# Nanobody edits against an archaeal LysR family transcriptional regulator

The starting design is a nanobody that sits against a mostly helical face of its target, an archaeal LysR family transcriptional regulator. The structures and binding effects described here all come from computation, with nothing measured.

Target sequence: MKLKPKFKLWLEMDGKPIIGEGKADLLMEIYETGSLSAAARNLNISYRHAHEMVSELNERCGMEIIATEVGGASGGGTRLTKKGRKLVESYLAMKDGLENWLESQTI

Starting nanobody: QVQLVESGGGLVQAEGSLRLSCLVSGDVGRFANLGWYRQAPGKQREFVARIIGDLYRNYADSVRGRFTISKDNSKKTLYLQMGSLQPEDTAVYYCRLKQSTEYWGQGTQVTVSS

A model of the two together, with the target as the first chain:
């Protein structure tokens, strides 16, 4: 029997969870699509849930990780700020490091 | 389809410098993980440096302060500037791309003589 270890990773600030796999996926979809509604559809979650995730993230970070532009005839948009892109990149870096370390382990 | 081709390896004296290049053919995602790894004879492949997206860079402790990773998106090229080289830096250096799929180059030999 061969067991393959797995992990769940989230980053915290001041004891509060900030970003795990779900929020990282949402931020990457927002970056790719420029739209919170499109990102939600691509991840098969409701727009309300995606909106709650974004609002919680901005609130807990105390800064704008995601920015929303109010739409006119062409609609609004959603984008990651520079700090939002850095947050995603940091999460992905930590995940990669842990994956590489786990691949070198034997159980 | 993505291919990675390393170049710039060679023989250099201790305390010398060398710059490695990795030409990436194909599409590279905005949050792609580009990195350098190395393998010395008889040892496991080890992490050297990575750049994720445009803003995040990280280095192994053994090279921090001596090596600099960078990229030029217009040339689709990843770089590793290696300074203050020591004999223990001798290895085959590999370029790696991780996005949805992982890709490795064939490697380029770096040999540091005393």
């Amino acid at each position: 029997m061969k067991l393959k270890p797995k992990f769940k990773l989230w980053l915290e600030m001041d004891g509060k969870p900030i970003i795990g796999e779900g929020k990282a996926d949402l931020l990457m979809e927002i970056y790719e699509t420029g739209s919170l509604s499109a990102a939600a559809r691509n991840l098969n979650i409701s727009y309300r849930h995606a909106h709650e995730m974004v609002s919680e993230l901005n609130e807990r970070c105390g800064m704008e990780i995601i920015a929303t532009e109010v739409g006119g005839a062409s609609g609004g948009g959603t984008r990651l700020t520079k700090k939002g892109r850095k947050l995603v990149e940091s999460y992905l870096a930590m995940k990669d490091g842990l994956e590489n370390w786990l691949e070198s382990q034997t159980i | 389809q993505v291919q990675l081709v390393e170049s710039g390896g060679g023989l250099v004296q201790a305390e010398g410098s060398l710059r490695l290049s990795c030409l990436v053919s194909g599409d590279v995602g905005r949050f792609a993980n580009l990195g350098w790894y190395r393998q010395a004879p008889g040892k496991q492949r080890e992490f050297v440096a990575r750049i994720i997206g445009d803003l995040y860079r990280n280095y192994a402790d053994s090279v921090r302060g001596r090596f600099t990773i960078s990229k030029d998106n217009s040339k689709k090229t990843l770089y590793l500037q290696m300074g203050s080289l020591q004999p223990e830096d001798t290895a085959v250096y590999y370029c790696r791309l991780k996005q949805s799929t992982e890709y490795w180059g064939q490697g380029t030999q770096v040999t540091v003589s005393s």

Residues are numbered sequentially along each chain, not by an antibody scheme.

In CDR1, the binder's Phe31 rests among the target's Met28, Tyr31, Val88, Glu89 and Leu92, while the binder's Arg30 hydrogen bonds to that tyrosine. CDR2 lies along a target helix: the binder's Ile52 meets Glu89, Leu92 and Ala93, and its Asp54, Leu55 and Tyr56 make backbone hydrogen bonds to Glu89. The target's Asp96 takes a hydrogen bond from the binder's Asn33 and salt bridges from its Arg50 and Arg96.

## 1. F31Y + L55E

Once F31Y + L55E is made, the predicted interaction with the target is severely undermined, and the binder has no reliable placement. Tyrosine adds a hydroxyl to a ring lodged among the target's Met28, Val88 and Leu92. Glutamate replaces a leucine that lay along the target's Lys82, Arg85, Lys86 and Glu89. A buried hydroxyl or repulsion from Glu89 could each be responsible. The start remains the running best.

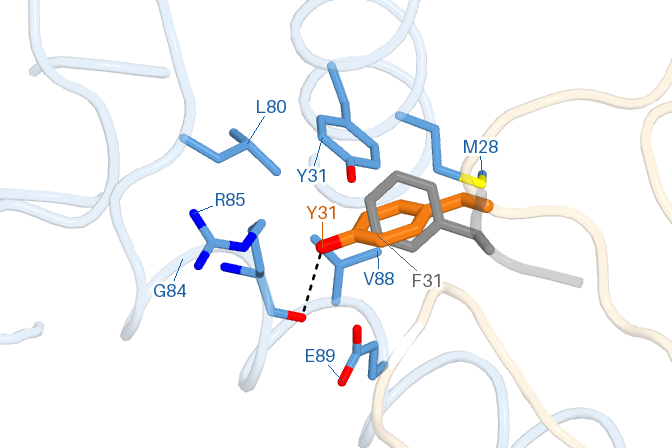
F31Y near the target's Met28, Tyr31 and Val88, with the old side chain gray, the new one orange and target residues blue. The close-ups each come from a single predicted structure, whose polar contacts are dashed; the description keeps to bonds found in a majority of the models.

## 2. Y56N + S100K

With Y56N + S100K in place, the binder is predicted to outperform the running best. The binder's Tyr56 lay against the target's Glu89, Ser90 and Ala93, which the smaller asparagine only grazes, and the binder's Leu55 loses contact with Lys82. Position 100 in CDR3 has no lasting contact as serine or lysine. The contacts do not explain the gain. Both edits carry forward.

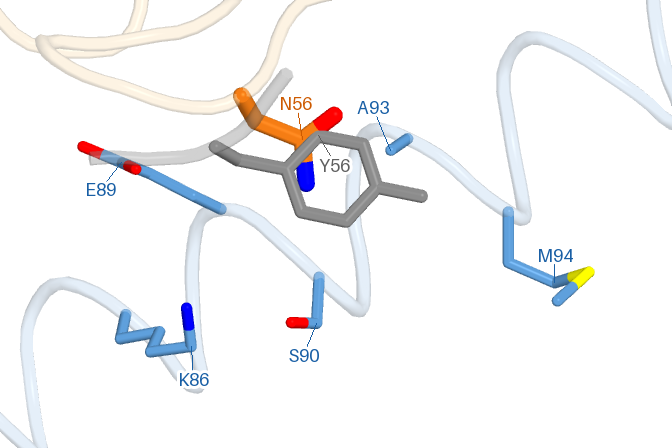
Y56N beside the target's Glu89, Ser90 and Ala93.

## 3. N33Q + G53V

N33Q + G53V in the binder sharply weakens predicted binding, leaving its position uncertain. Glutamine lengthens the side chain that hydrogen bonded to the target's Asp96, and may overshoot. Valine puts a branched side chain where the binder's Gly53 brushed the target's Glu89, possibly straining the loop. Neither edit is kept.

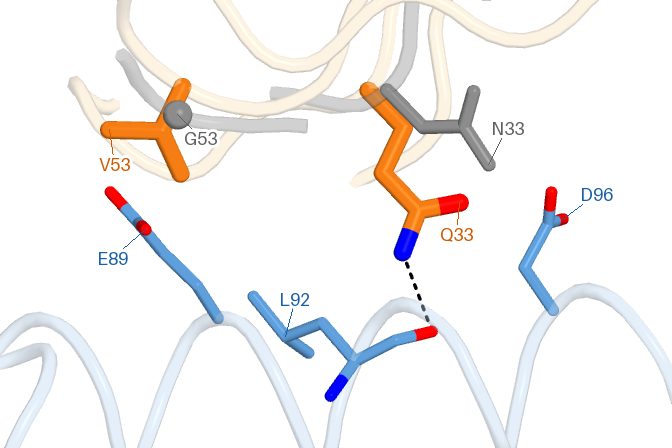
N33Q + G53V with the target's Glu89, Leu92 and Asp96.

## 4. I52L + G53S

Carrying I52L + G53S, the design is probably a much weaker binder than the running best, and no dependable complex emerges. The binder's Ile52 sat on the target's Leu92 and Ala93. Leucine is similarly hydrophobic but branches differently, so shape may matter here. Alternatively, even serine may be too much at position 53. The pair is dropped.

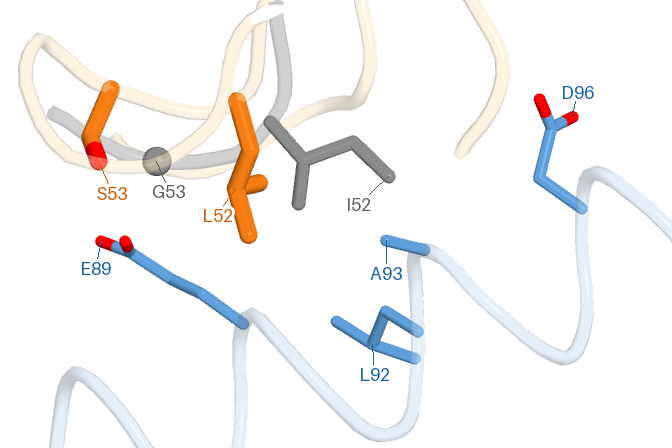
I52L + G53S laid onto the earlier design's pose, near the target's Glu89, Leu92 and Ala93.

## 5. F31L + R50Q

I'd call F31L + R50Q a loser for predicted binding, though the binder stays docked. Leucine keeps most of Phe31's neighbors but no longer reaches the target's Arg85. Neutral glutamine gives up Arg50's salt bridge to the target's Asp96 and only skims that residue and Ala93. The binder's Arg30 gains contacts with the target's Glu32 and the backbone of its Tyr31, apparently too little to offset the smaller side chain, the lost charge pair or both. The running best stands.

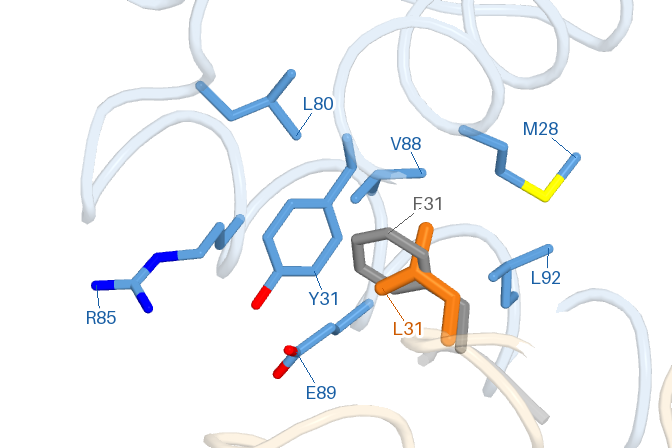
F31L among the target's Met28, Tyr31, Arg85, Val88 and Leu92.

## 6. I52V + G53E

Against the running best, I52V + G53E likely loses heavily on binding, with no trustworthy docking. Valine keeps isoleucine's branching but has one carbon fewer to cover the target's Leu92 and Ala93. Glutamate at binder position 53 brings bulk and negative charge next to the target's Glu89. Either could be costly, and neither is kept.

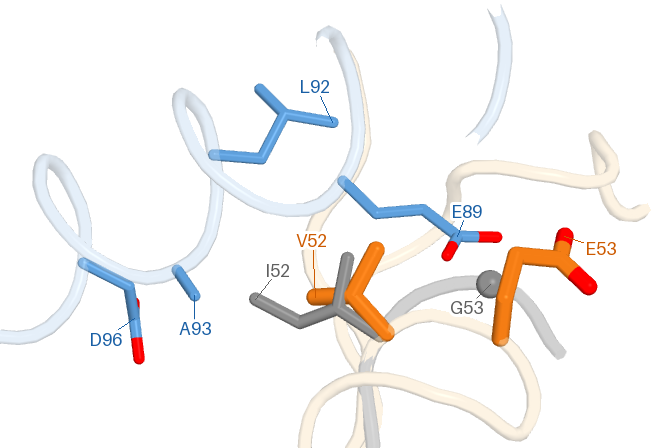
I52V + G53E near the target's Glu89, Leu92 and Ala93.

## 7. L55G + N56Y

Once L55G + N56Y is made, the predicted interaction is strengthened. The binder's Leu55 by now only grazes the target's Glu89, so glycine sacrifices little. The restored Tyr56 settles back onto the target's Glu89, Ser90 and Ala93. In the framework, the binder's Tyr37 gains a hydrogen bond and close contact with the target's Asn100. Glycine may let CDR2 seat more comfortably, but its effect cannot be separated from the tyrosine's. This becomes the running best, differing from the start by L55G + S100K.

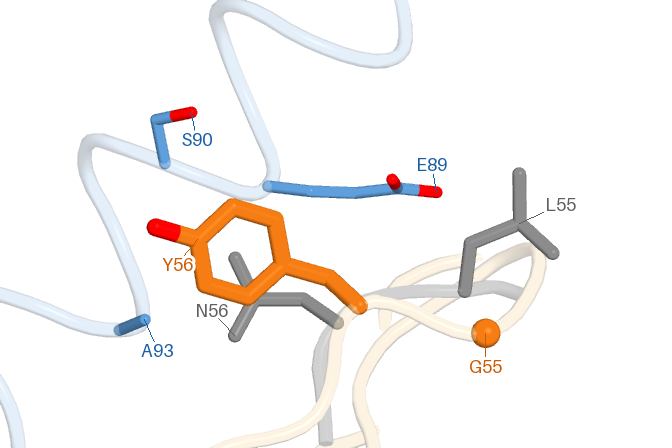
L55G + N56Y beside the target's Glu89, Ser90 and Ala93.

## 8. I52T + D54V

With I52T + D54V in place, the binder is predicted to underperform the running best by a wide margin, and its placement is unresolved. Threonine puts a hydroxyl against the target's nonpolar Leu92 and Ala93. Valine removes a negative charge near the target's Glu89, which looks helpful on paper. However, the binder's Asp54 also bonded to Glu89 through its backbone, and valine may not suit that loop shape. Both edits are discarded.

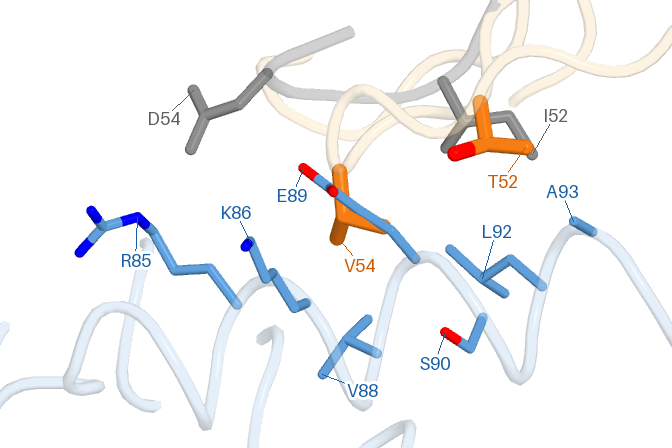
I52T + D54V overlaid on the earlier design's pose, along the target's Arg85, Glu89, Leu92 and Ala93.

## 9. K100S + E102D

K100S + E102D in the binder greatly weakens predicted binding. Neither CDR3 position holds a consistent target contact before or after. Nearby, the binder's Arg96 loses its salt bridge to the target's Asp96, while its Lys98 gains salt bridges to the target's Asp96 and Glu99. This suggests an indirect rearrangement of the loop, though the contacts hardly explain so large a drop. The binder keeps Lys100 and Glu102.

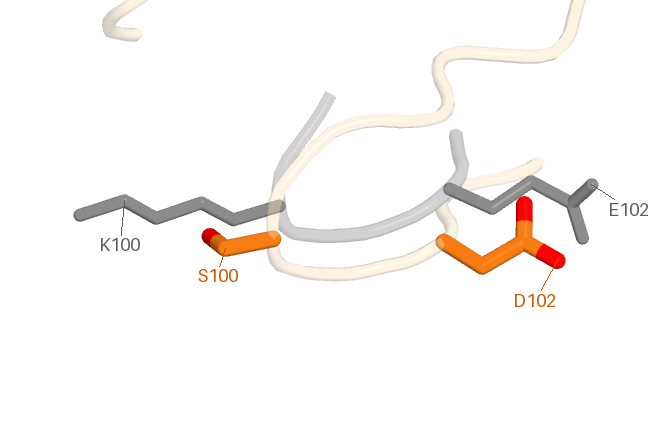
K100S + E102D, with no target residue close enough to be drawn.

## 10. D54N + Y56E

Carrying D54N + Y56E, the design is probably a far weaker binder than the running best, with no well-defined binding position. Asparagine neutralizes the binder's Asp54 at about the same size. Glutamate trades the ring lying on the target's Glu89, Ser90 and Ala93 for an acid. Repulsion from Glu89 is plausible, but a need for aspartate at 54 fits too. The pair is dropped.

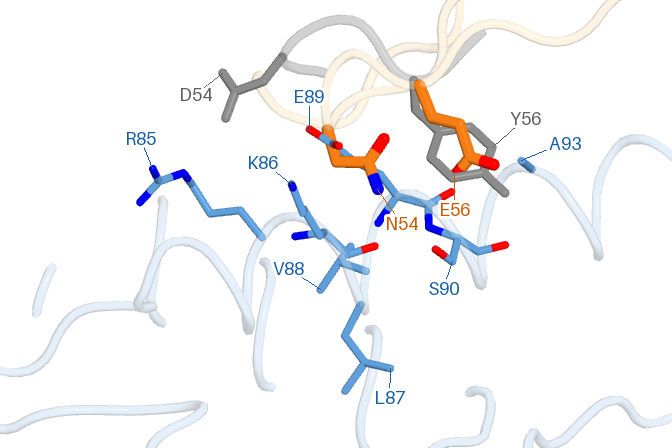
D54N + Y56E superimposed on the earlier design's pose, near the target's Lys86, Glu89 and Ser90.

## 11. F31Y + I52N

I'd call F31Y + I52N a heavy loser for predicted binding, and the model cannot place the binder with confidence. Both edits add polarity to hydrophobic contacts: a hydroxyl near the target's Met28 and Val88, and an amide where isoleucine covered its Leu92 and Ala93. Polar groups buried without partners are costly, which may apply at either site. Neither edit carries forward.

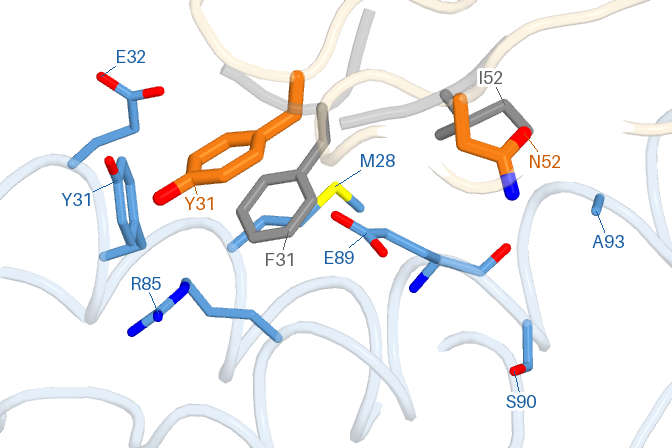
F31Y + I52N laid onto the earlier design's pose, with the target's Met28, Tyr31, Glu89 and Ala93.

## 12. Y56K + N58L

Against the running best, Y56K + N58L likely loses badly on binding, and no settled pose is found. Lysine removes the ring from the target's Glu89, Ser90 and Ala93, although its charge would seem to suit Glu89. Leucine replaces the binder's Asn58, which only lightly met the target's Ala93. The earlier contacts offer no clear cause, and the running best is unchanged.

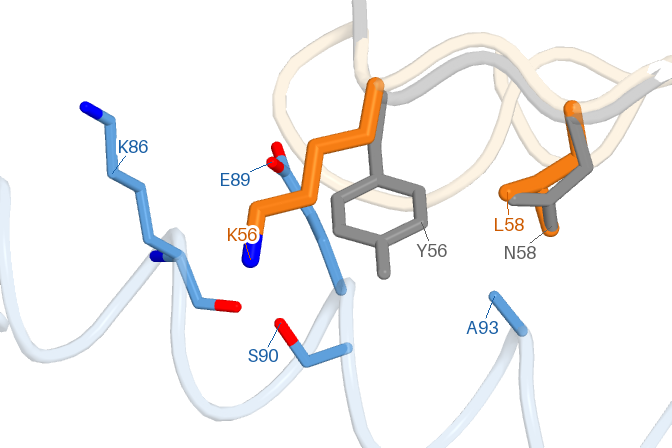
Y56K + N58L overlaid on the earlier design's pose, beside the target's Glu89, Ser90 and Ala93.

## 13. I52N + Y56K

Once I52N + Y56K is made, the predicted interaction is badly undermined, and the docking becomes unreliable. The binder's Ile52 and Tyr56 both lay against the target's Glu89 and Ala93, so polar replacements could strip much of CDR2's nonpolar cover from this helix. Each edit has also appeared in another losing pair, but never alone. Both are discarded.

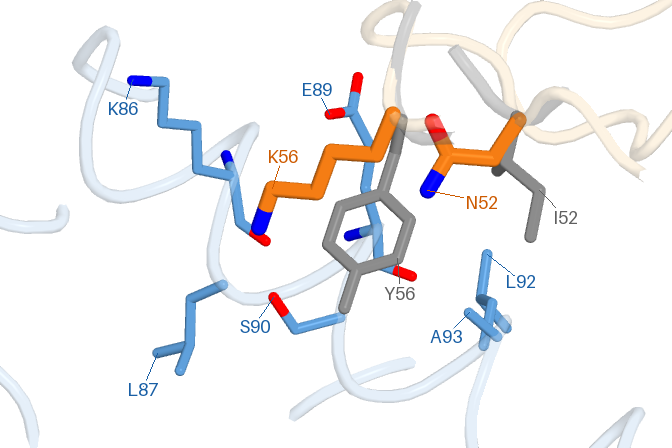
I52N + Y56K superimposed on the earlier design's pose, near the target's Glu89, Leu92 and Ala93.

## 14. R30Q + G53N

With R30Q + G53N in place, the binder is expected to fall far short of the running best, and its orientation is uncertain. The binder's Arg30 lay against the target's Tyr31 and Arg85 and formed a salt bridge with Glu89. Glutamine removes the like charge near Arg85, but also that bridge. Asparagine is another side chain at binder position 53, where there may be room only for glycine. Neither is kept.

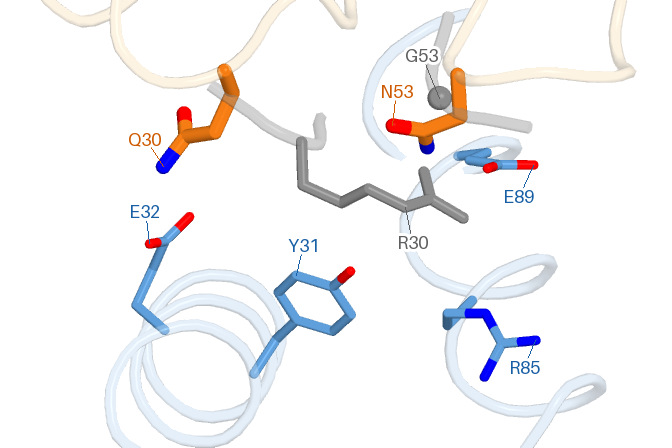
R30Q + G53N laid onto the earlier design's pose, with the target's Tyr31, Arg85 and Glu89.

## 15. R50Y + I52R

R50Y + I52R in the binder drastically weakens predicted binding, leaving no credible docked arrangement. Tyrosine cannot reproduce Arg50's salt bridge to the target's Asp96, and arginine at 52 puts a long, charged side chain over the target's Leu92 and Ala93. Net charge is unchanged, so the location of the charge or the added bulk may be what matters. The running best stands.

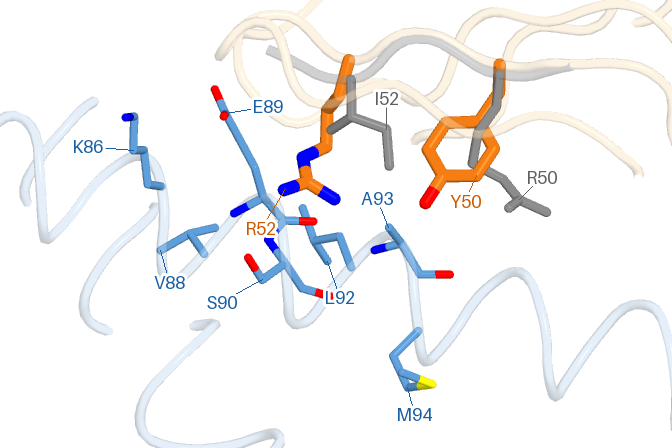
R50Y + I52R overlaid on the earlier design's pose, near the target's Glu89, Leu92 and Ala93.

## 16. Y56R + T101G

Carrying Y56R + T101G, the design is probably a stronger binder than the running best. Arginine gives up Tyr56's hold on the target's Glu89, Ser90 and Ala93 and makes no persistent contact. Binder position 101 has none before or after. The binder's Gly55 gains a backbone hydrogen bond to the target's Glu89, while Ile52 loses contact with that residue. The loops may simply seat better. Positive charge alone is a poor explanation, since both candidates with lysine at 56 lose. Both edits carry forward.

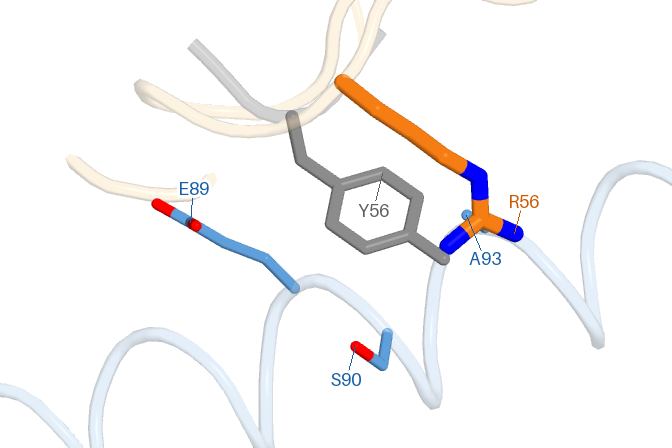
Y56R beside the target's Glu89, Ser90 and Ala93.

## The final design

Candidate 16 is the overall best. It differs from the start by L55G + Y56R + S100K + T101G and is predicted to bind far better, with a confidently modelled interface. In this complex the binder's Lys100 forms a salt bridge with the target's Glu29, a contact that was not steady when the lysine first appeared.

Final nanobody: QVQLVESGGGLVQAEGSLRLSCLVSGDVGRFANLGWYRQAPGKQREFVARIIGDGRRNYADSVRGRFTISKDNSKKTLYLQMGSLQPEDTAVYYCRLKQKGEYWGQGTQVTVSS

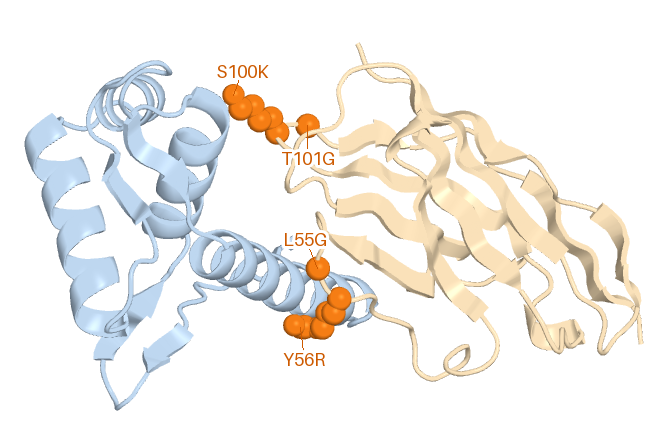
The whole final complex, with the target pale blue, the binder pale orange and side chains that differ from the start as orange spheres.

## What this target wants from a binder

The predictions favor two hydrophobic anchors on the binder: Phe31 against the target's Met28, Tyr31, Leu80 and Val88, and Ile52 on its Leu92 and Ala93. They also favor keeping the binder's Asn33, Arg50 and Arg96 around the target's Asp96. The target's Glu89 is served by a salt bridge from Arg30 and by the CDR2 backbone at Asp54 and Gly55. At the edges, the binder's Tyr37 meets the target's Asn100 and its Lys100 meets Glu29.

Binder position 56 is more permissive, with asparagine, tyrosine and arginine each appearing in an improved design, though lysine and glutamate appear only in losing ones. The predictions argue against replacing Phe31 or Ile52, even conservatively, adding a side chain at Gly53, removing the charge at Arg50, or introducing more acids near the target's Glu89. Because every candidate pairs two edits, these preferences are inferred from combinations and are not established for any single edit.